Designing a nanobody against a helix-turn-helix protein

How does a binder grip a site that is partly greasy and partly polar? The target, a helix-turn-helix protein from Hyphomicrobiales, presents a loop bearing tryptophan and arginine beside a helix that mixes aromatic, small and acidic side chains. A nanobody must cover the nonpolar surface while giving buried polar groups hydrogen-bonding partners.

Target sequence: MAHVSSHTSVQPDEWLCTKEVARLTKLSPSLYEKARLPGRWNGLPWYKIGGRVLYRKSEVLAWMDSFRIEGGVRHV

Starting nanobody: QVQLQESGGGLVQAGGSLRLSCAASGNTSSINAVGWYRQAPGKERELVASIYRNGVTLYADSVKGRFTISRDNAKNTVYLQMNSLKPEDTAVYYCAAVLLVYDSSGYIVPGGIDYWGQGTQVTVSS

Computed backbone of the complex, before any changes:
């Protein structure tokens, strides 16, 4: 069965601030801010450019796609 | 609990290659992402490459075309093949993993839980 992925978009990539990432993903800005604390990682790359924290939209979408449920509930 | 053990670091001439390994043990079936970070003296730690459980890979622009991240699920090991090495690749390389975590209501907690290895030194001489 073929697996559909959104990471192969042909559209121009763009830079997003934390607020824009939160809006795009429907998740709180606090989630992203906590993931940037020293020694932390949630799997989403981020960039420090010109004194600003920015995200690459294609990487945000790839990260969100990694949570896709593929035929079973996993409880740990 | 996940434990991560890096190996494969060392001294290599510019233009050479190394393969780093990150062997995972413990609750490895819950790993959502594995990544390689590096930290050179006096610099901030940077993400070099990552691989998600669905197989998607991401790379820092500075290593694209030279480094390849891959995974062997049978060995619970993630590799970083580093080709065409340059002196600016000199750093301690750290493996990190993020677990896929569910809350009591069955929702994914996207922040997850992260674990880190102890690091392996890579030195590229000119």
């Amino acid at each position: 069965m073929a697996h559909v992925s959104s990471h192969t978009s042909v559209q121009p990539d763009e830079w997003l601030c934390t607020k824009e990432v939160a809006r795009l993903t429907k998740l709180s800005p606090s989630l992203y801010e906590k993931a940037r604390l020293p020694g932390r990682w949630n799997g989403l790359p981020w960039y420090k450019i010109g004194g600003r924290v920015l995200y690459r939209k294609s990487e945000v979408l790839a990260w969100m796609d990694s949570f896709r449920i593929e035929g079973g509930v996993r409880h740990v | 609990q996940v434990q991560l053990q890096e190996s494969g670091g060392g001294l290599v001439q510019a233009g050479g290659s190394l393969r780093l390994s990150c062997a995972a043990s413990g609750n490895t079936s819950s790993i959502n992402a594995v990544g390689w970070y590096r930290q050179a003296p006096g610099k901030e730690r940077e993400l070099v490459a990552s691989i998600y459980r669905n197989g998607v890979t991401l790379y820092a622009d500075s290593v694209k075309g030279r480094f390849t991240i891959s995974r062997d699920n049978a060995k619970n090991t993630v590799y970083l093949q580093m080709n065409s090495l340059k002196p600016e690749d000199t750093a301690v390389y750290y493996c990190a993993a993020v677990l896929l975590v569910y809350d009591s209501s069955g929702y994914i907690v996207p922040g997850g839980i992260d674990y880190w290895g102890q690091g392996t030194q890579v030195t590229v001489s000119s």

All structures and binding effects here are computed estimates, with no experiment behind them. Numbering runs sequentially along each chain, without an antibody scheme. Every replacement is in the binder, and each mutant is compared with the parent sequence, the best design so far.

1. Does Val98Pro reduce the binder's affinity for the target? Prediction: yes, greatly. Val98 in CDR3 rests against the target's Trp41 and Asn42, and the mutant cannot be placed reliably. Proline removes a backbone NH and restricts the chain, which may distort the base of the loop.

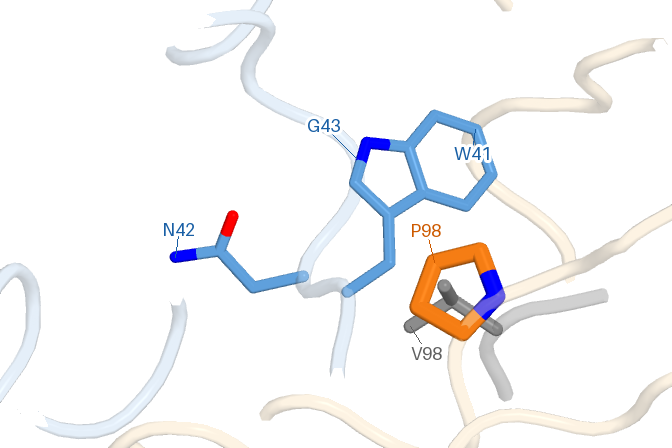
Val98Pro beside target Trp41, Asn42 and Gly43, with the old side chain gray, the new one orange and target residues blue. These views use one predicted model apiece and draw its polar contacts as dashes; only those that persist from model to model count as bonds in the text.

2. Is the mutant with Arg53Gln, Ala96Met, Ala97Met and Gly111Ser an upgrade or a downgrade? Prediction: a large downgrade, with no dependable binding arrangement. In the parent, Arg53 in CDR2 hydrogen-bonds to the target backbone at Ser66 and Arg68, while the three CDR3 residues touch or graze target Trp41. Lost bonds or crowding could each be responsible.

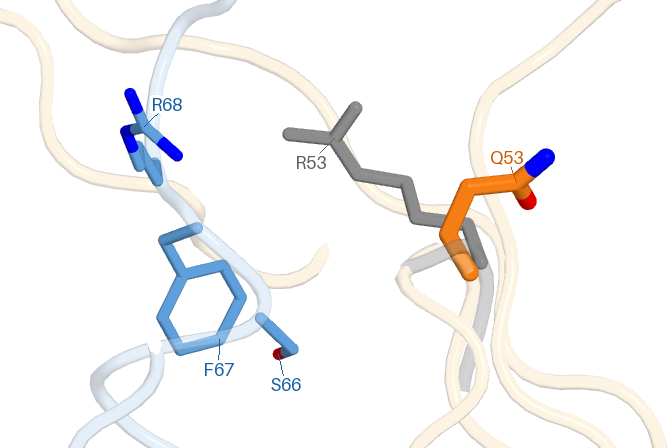
Arg53Gln, overlaid on the parent's pose, near target Ser66, Phe67 and Arg68.

3. Can Ser50Gly, Tyr52Lys, Tyr102Val and Pro110Leu together be regarded as beneficial for engaging the target? Prediction: no, they are strongly detrimental. The parent's Ser50 meets target Trp41, Tyr52 covers Ala62, Trp63 and Ser66, Tyr102 meets Arg74, and Pro110 nestles among Leu27, Leu31, Trp63 and Phe67. With all four disturbed, no trustworthy complex emerges, and the blame cannot be divided.

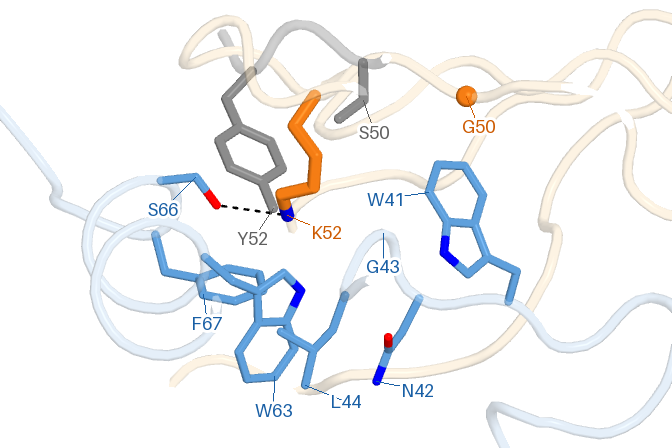
Tyr52Lys and Ser50Gly with nearby target residues, including Trp41, Trp63 and Ser66.

4. Gain, loss or no change from Tyr59Thr? Prediction: essentially no change. The binder's Tyr59, in CDR2, only brushes the target's Glu59, and threonine makes no lasting contact. Framework Leu47 also slips off target Trp41, at no evident cost. The parent sequence stays.

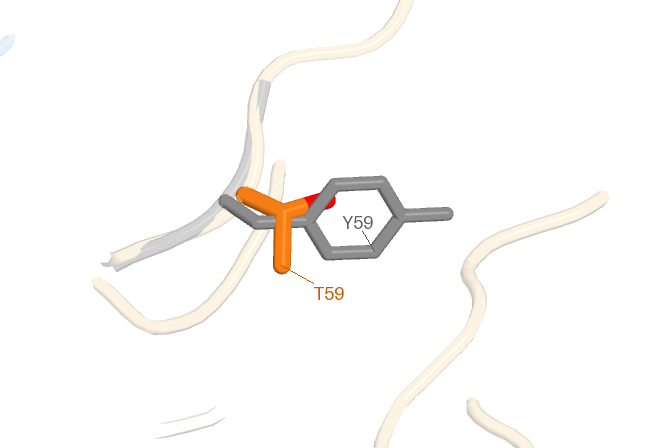
Tyr59Thr, with no target residue close enough to draw.

5. Do Leu58Tyr and Tyr107Arg make the binder bind better? Prediction: no, it binds far worse. Leu58 in CDR2 lies against target Pro45 and Glu59, whereas Tyr107 in CDR3 has no regular partner. The mutant's placement is too uncertain to show what either new side chain does.

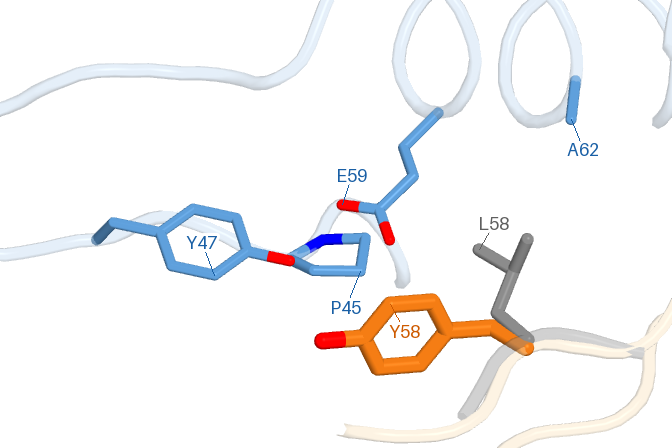
Leu58Tyr, overlaid on the parent's pose, near target Pro45, Tyr47, Glu59 and Ala62.

6. Does Leu58Tyr with Ile113Ser reduce affinity? Prediction: yes, sharply, again without a credible complex. Ile113 in CDR3 has no persistent target contact to lose. Suspicion falls on the bulkier tyrosine beside target Pro45, but it has not been tried alone.

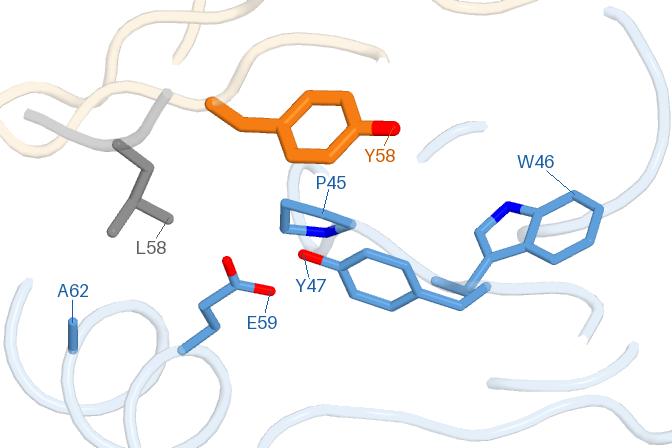
Leu58Tyr near target Pro45, Trp46, Tyr47, Glu59 and Ala62.

7. Is Tyr52Leu with Tyr107Arg an upgrade or a downgrade? Prediction: a large downgrade. Leu52 keeps only the contact with target Ala62, giving up Trp63, Ser66 and tyrosine's hydrogen bond to the Gly43 backbone. Arg107 finds no partner. The binder's Asn54 and Val56 newly reach the helix, but its Pro110 leaves Trp63, Leu47 leaves Trp41, and Glu44 loses a salt bridge to target Lys48.

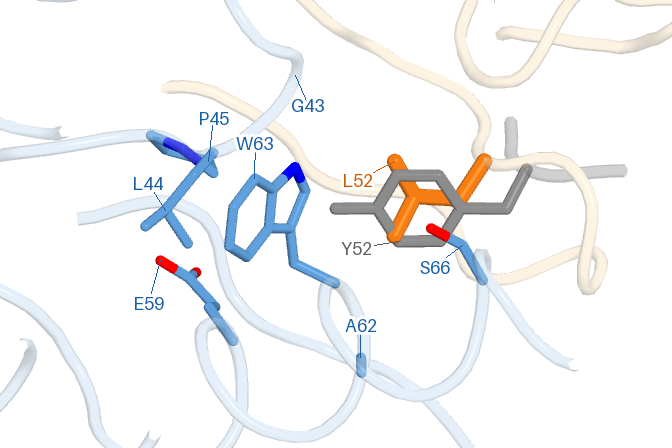
Tyr52Leu with nearby target residues, including Gly43, Ala62, Trp63 and Ser66.

8. Can Tyr52Leu, Leu58Tyr, Val101Asp and Ile113Ser together be regarded as beneficial? Prediction: yes, they are beneficial, and all four enter the parent sequence. Leu52 now contacts target Ala62, Trp63 and Ser66, and Tyr58 lies against Pro45 and Glu59. The binder's Asn54 hydrogen-bonds to the Ala62 backbone and touches Ser66, and Val56 meets Ala62, although Asp61 loses its salt bridge to target Arg56. Asp101 and Ser113 make no lasting contact.

Three of these replacements have already appeared in losing mutants, so context matters. Perhaps shrinking position 52 while enlarging 58 seats CDR2 better on the helix, but no mutant isolates that pair.

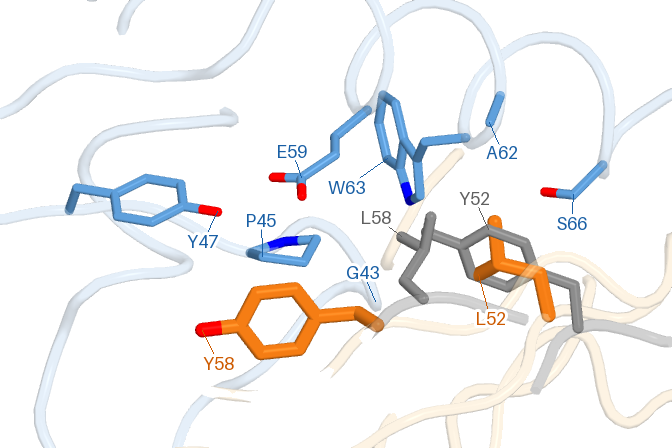
Tyr52Leu and Leu58Tyr with nearby target residues, including Pro45, Glu59, Ala62 and Trp63.

9. Gain, loss or no change from Ala96Val? Prediction: a gain, and Val96 is carried forward. Both residues, at the base of CDR3, touch target Trp41. Valine's two extra methyl groups plausibly fill space beside the indole ring, outweighing a new like-charge approach between binder Lys64 and target Arg56.

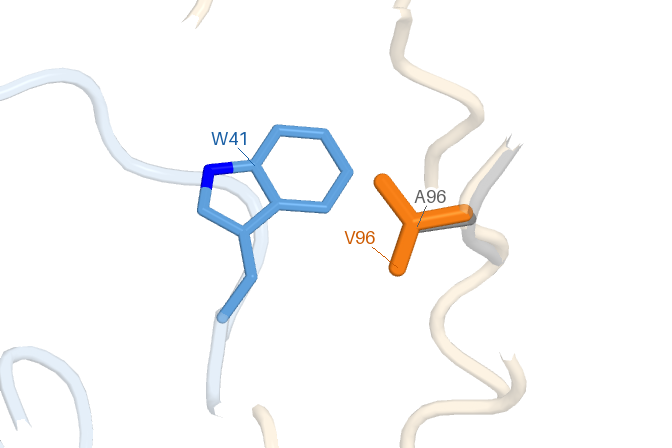
Ala96Val beside target Trp41.

10. Do Gly35Leu and Gly106Ile make the binder bind better? Prediction: no, binding falls steeply, and no convincing arrangement remains. Gly35 in CDR1 grazes target Trp41, while Gly106 in CDR3 has no regular contact. Leucine may take space the tryptophan needs, or isoleucine may forbid a bend that glycine allows.

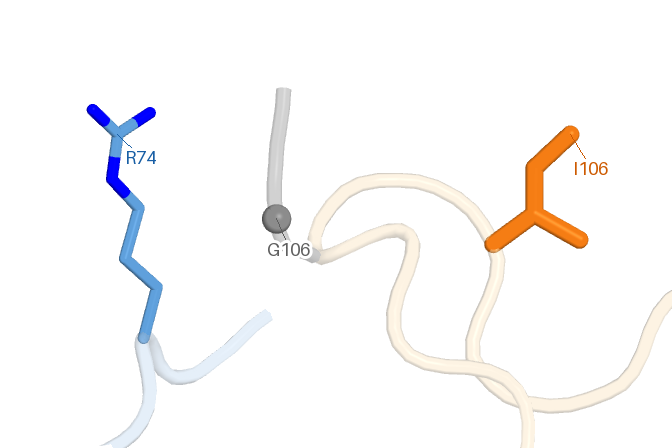
Gly106Ile, overlaid on the parent's pose, near target Arg74.

11. Does Val34Met reduce affinity? Prediction: yes, greatly. Val34 in CDR1 only skims target Trp41, and methionine loses even that. Three other interactions disappear: binder Ala33 against Trp41, the salt bridge from Asp114 to target Arg40, and the hydrogen bond from Trp116 to the target's Gly39 backbone. The longer side chain may shift its neighbors and loosen their hold on this loop.

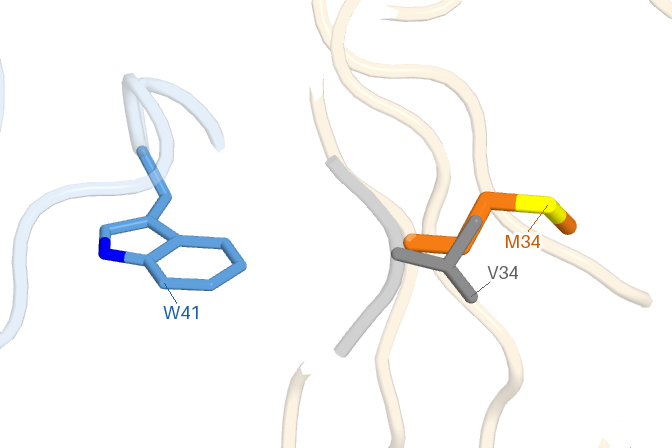
Val34Met near target Trp41.

12. Is Tyr107Gln an upgrade or a downgrade? Prediction: a downgrade. Neither side chain holds on to the target, and no other contact changes, so the interface offers no explanation.

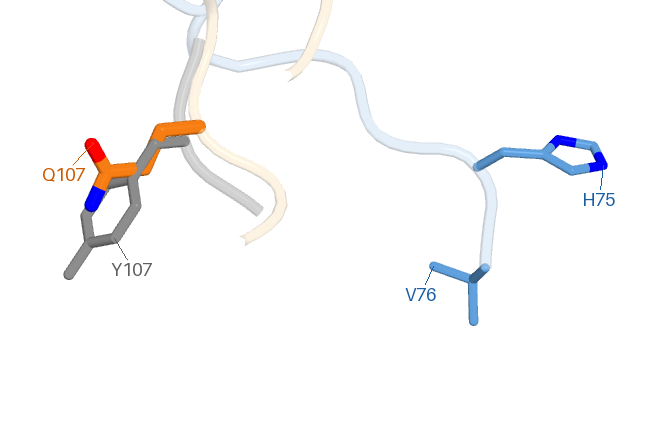
Tyr107Gln near target His75 and Val76.

13. Can Asn54Gln, Ser105Glu, Ile108Leu and Gly112Trp together be regarded as beneficial? Prediction: no, they are detrimental. Gln54 keeps target Ala62 and Ser66 but loses asparagine's hydrogen bond to Asp65. Leu108 keeps Phe67 but loses Ile69, and Glu105 has no partner. Trp112 spreads over target Lys34, Ala35, Arg40 and Asn42, and binder Ser113 gains bonds to the loop's backbone. Yet framework Tyr37 loses its hydrogen bond to Trp41, and Pro110 leaves Leu27. The new contacts apparently do not repay the losses.

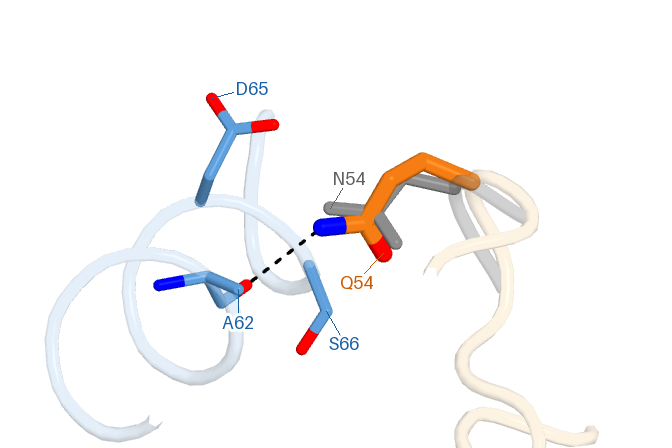
Asn54Gln beside target Ala62, Asp65 and Ser66.

14. Gain, loss or no change from Val56Leu with Pro110Ile? Prediction: a large loss. Leu56 still meets target Ala62. Ile110 keeps Leu31, Trp63 and Phe67, trading Leu27 for Asn42. However, the binder's Ala33, Asp114 and Trp116 lose the same interactions as with Val34Met. Proline's rigidity may help position CDR3, though either replacement could be responsible.

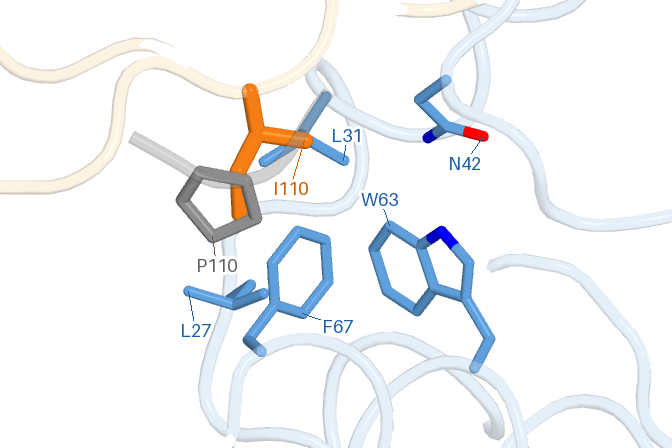
Pro110Ile among target Leu27, Leu31, Asn42, Trp63 and Phe67.

15. Do Tyr107Arg and Ser113Ile make the binder bind better? Prediction: no, it binds worse. Neither position makes a lasting target contact before or after, yet the same three interactions with target Gly39, Arg40 and Trp41 vanish. The effect is presumably indirect, perhaps through the shape of CDR3.

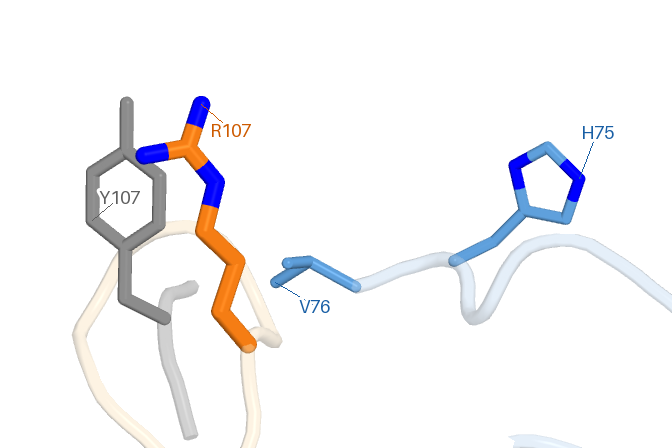
Tyr107Arg near target His75 and Val76.

16. Does Asn54Ser reduce affinity? Prediction: yes, severely. Asn54 hydrogen-bonds to target Asp65 and the Ala62 backbone while touching Ser66. Serine, probably too short, keeps none of this, and the three interactions with the target loop disappear too. Recall that the longer glutamine also misses Asp65, which suggests that asparagine's reach suits this spot.

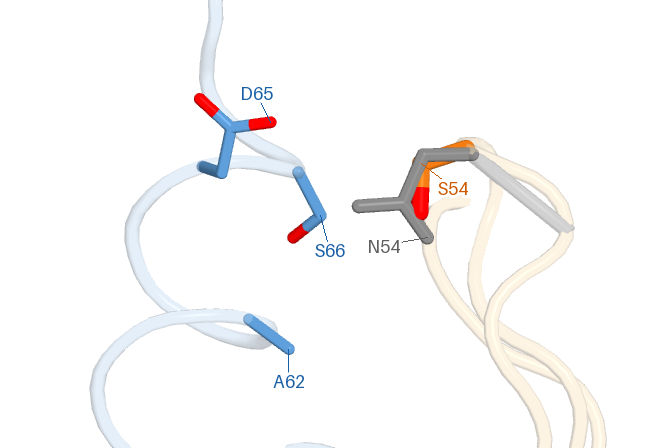
Asn54Ser near target Ala62, Asp65 and Ser66.

17. Is Tyr107Arg with Ile108Pro an upgrade or a downgrade? Prediction: an upgrade, and both join the parent sequence. Arg107 has no steady partner, and Pro108 merely grazes target Phe67, where isoleucine covered Phe67 and Ile69. The like-charge approach of binder Lys64 to target Arg56 disappears. Proline might stiffen CDR3 in a useful shape, but the contacts explain little, and neither replacement is tried alone.

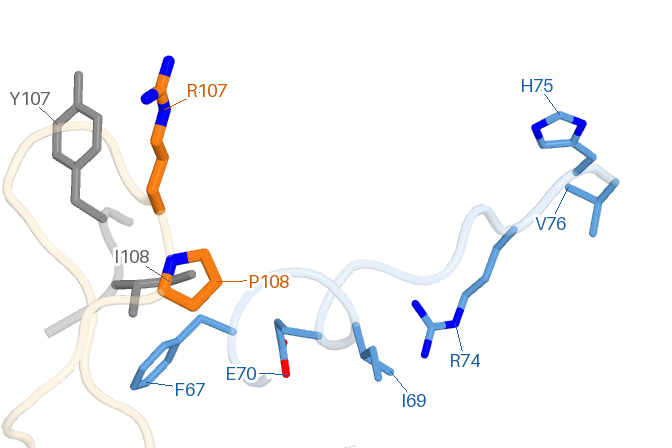
Ile108Pro and Tyr107Arg with nearby target residues, including Phe67, Ile69 and His75.

18. Can Ser50Lys be regarded as beneficial? Prediction: no, it is strongly detrimental. Ser50 in CDR2 sits against target Trp41, and the mutant has no reliable placement. A long, charged side chain probably finds neither room nor a countercharge there.

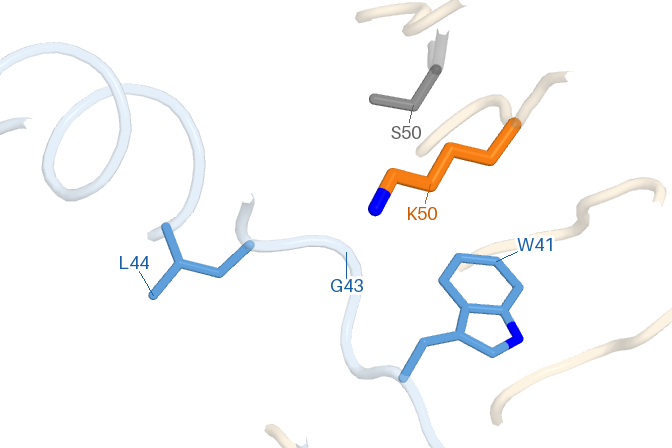
Ser50Lys near target Trp41, Gly43 and Leu44.

19. Gain, loss or no change from Tyr58Leu, Val96Ala, Pro108Leu and Pro110Gly? Prediction: a large loss, with no credible complex. The replacements trim side chains facing target Pro45 and Trp41, and remove both prolines near Phe67. Poorer filling and a floppier CDR3 are plausible causes that cannot be separated here.

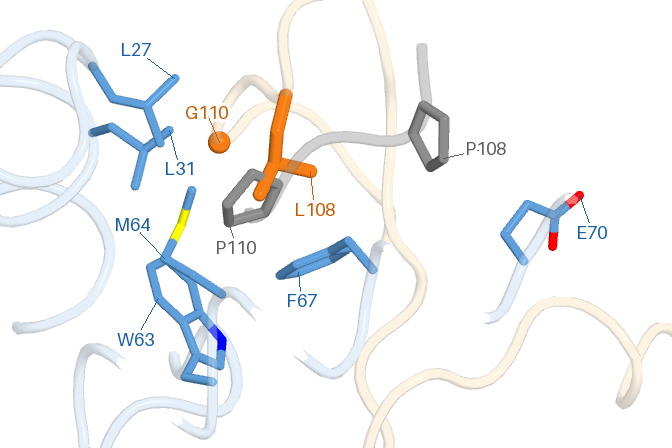
Pro110Gly and Pro108Leu, overlaid on the parent's pose, near target residues including Leu27, Trp63 and Phe67.

The best design overall is mutant 17, which carries Tyr52Leu, Leu58Tyr, Ala96Val, Val101Asp, Tyr107Arg, Ile108Pro and Ile113Ser. It is predicted to bind far better than the starting nanobody, and its interface is modeled with confidence.

Final sequence: QVQLQESGGGLVQAGGSLRLSCAASGNTSSINAVGWYRQAPGKERELVASILRNGVTYYADSVKGRFTISRDNAKNTVYLQMNSLKPEDTAVYYCVAVLLDYDSSGRPVPGGSDYWGQGTQVTVSS

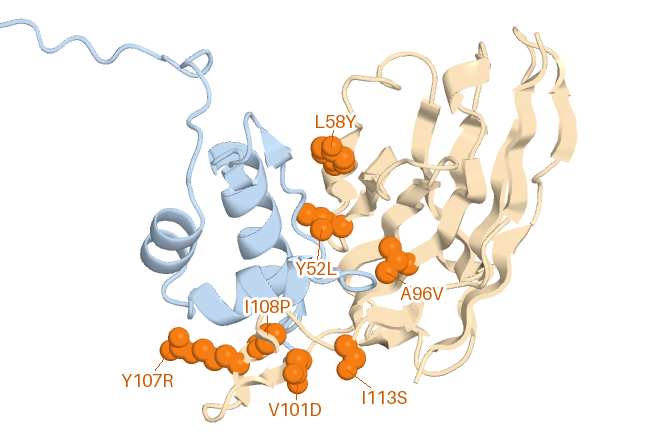
The final complex, with the target pale blue, the binder pale orange and side chains that differ from the start as orange spheres.

So what does this target want from a binder? The predictions favor a close-fitting pocket for its Trp41, built from binder Ala33, Tyr37, Leu47, a small Ser50, and compact valines at 96 and 98. Beside that pocket, they favor Asp114 pairing with target Arg40 and Trp116 bonding to the Gly39 backbone.

Along the target helix, they favor Asn54 for its hydrogen bonds to Ala62 and Asp65, with Asn32 and Arg53 bonding to Ser66. Nonpolar cover comes from Leu52 and Val56 at Ala62, Tyr58 at Pro45, Leu100 at Phe67, and Pro110 among Leu27, Trp63 and Phe67. Leu52 with Tyr58, and Arg107 with Pro108, are supported only in the combinations tried.

The predictions argue against lysine at 50, proline at 98, methionine at 34, serine at 54 and glutamine at 107. They also warn against changes that loosen the hold on the target's Gly39 to Trp41 loop, even when the replaced residue never touches it.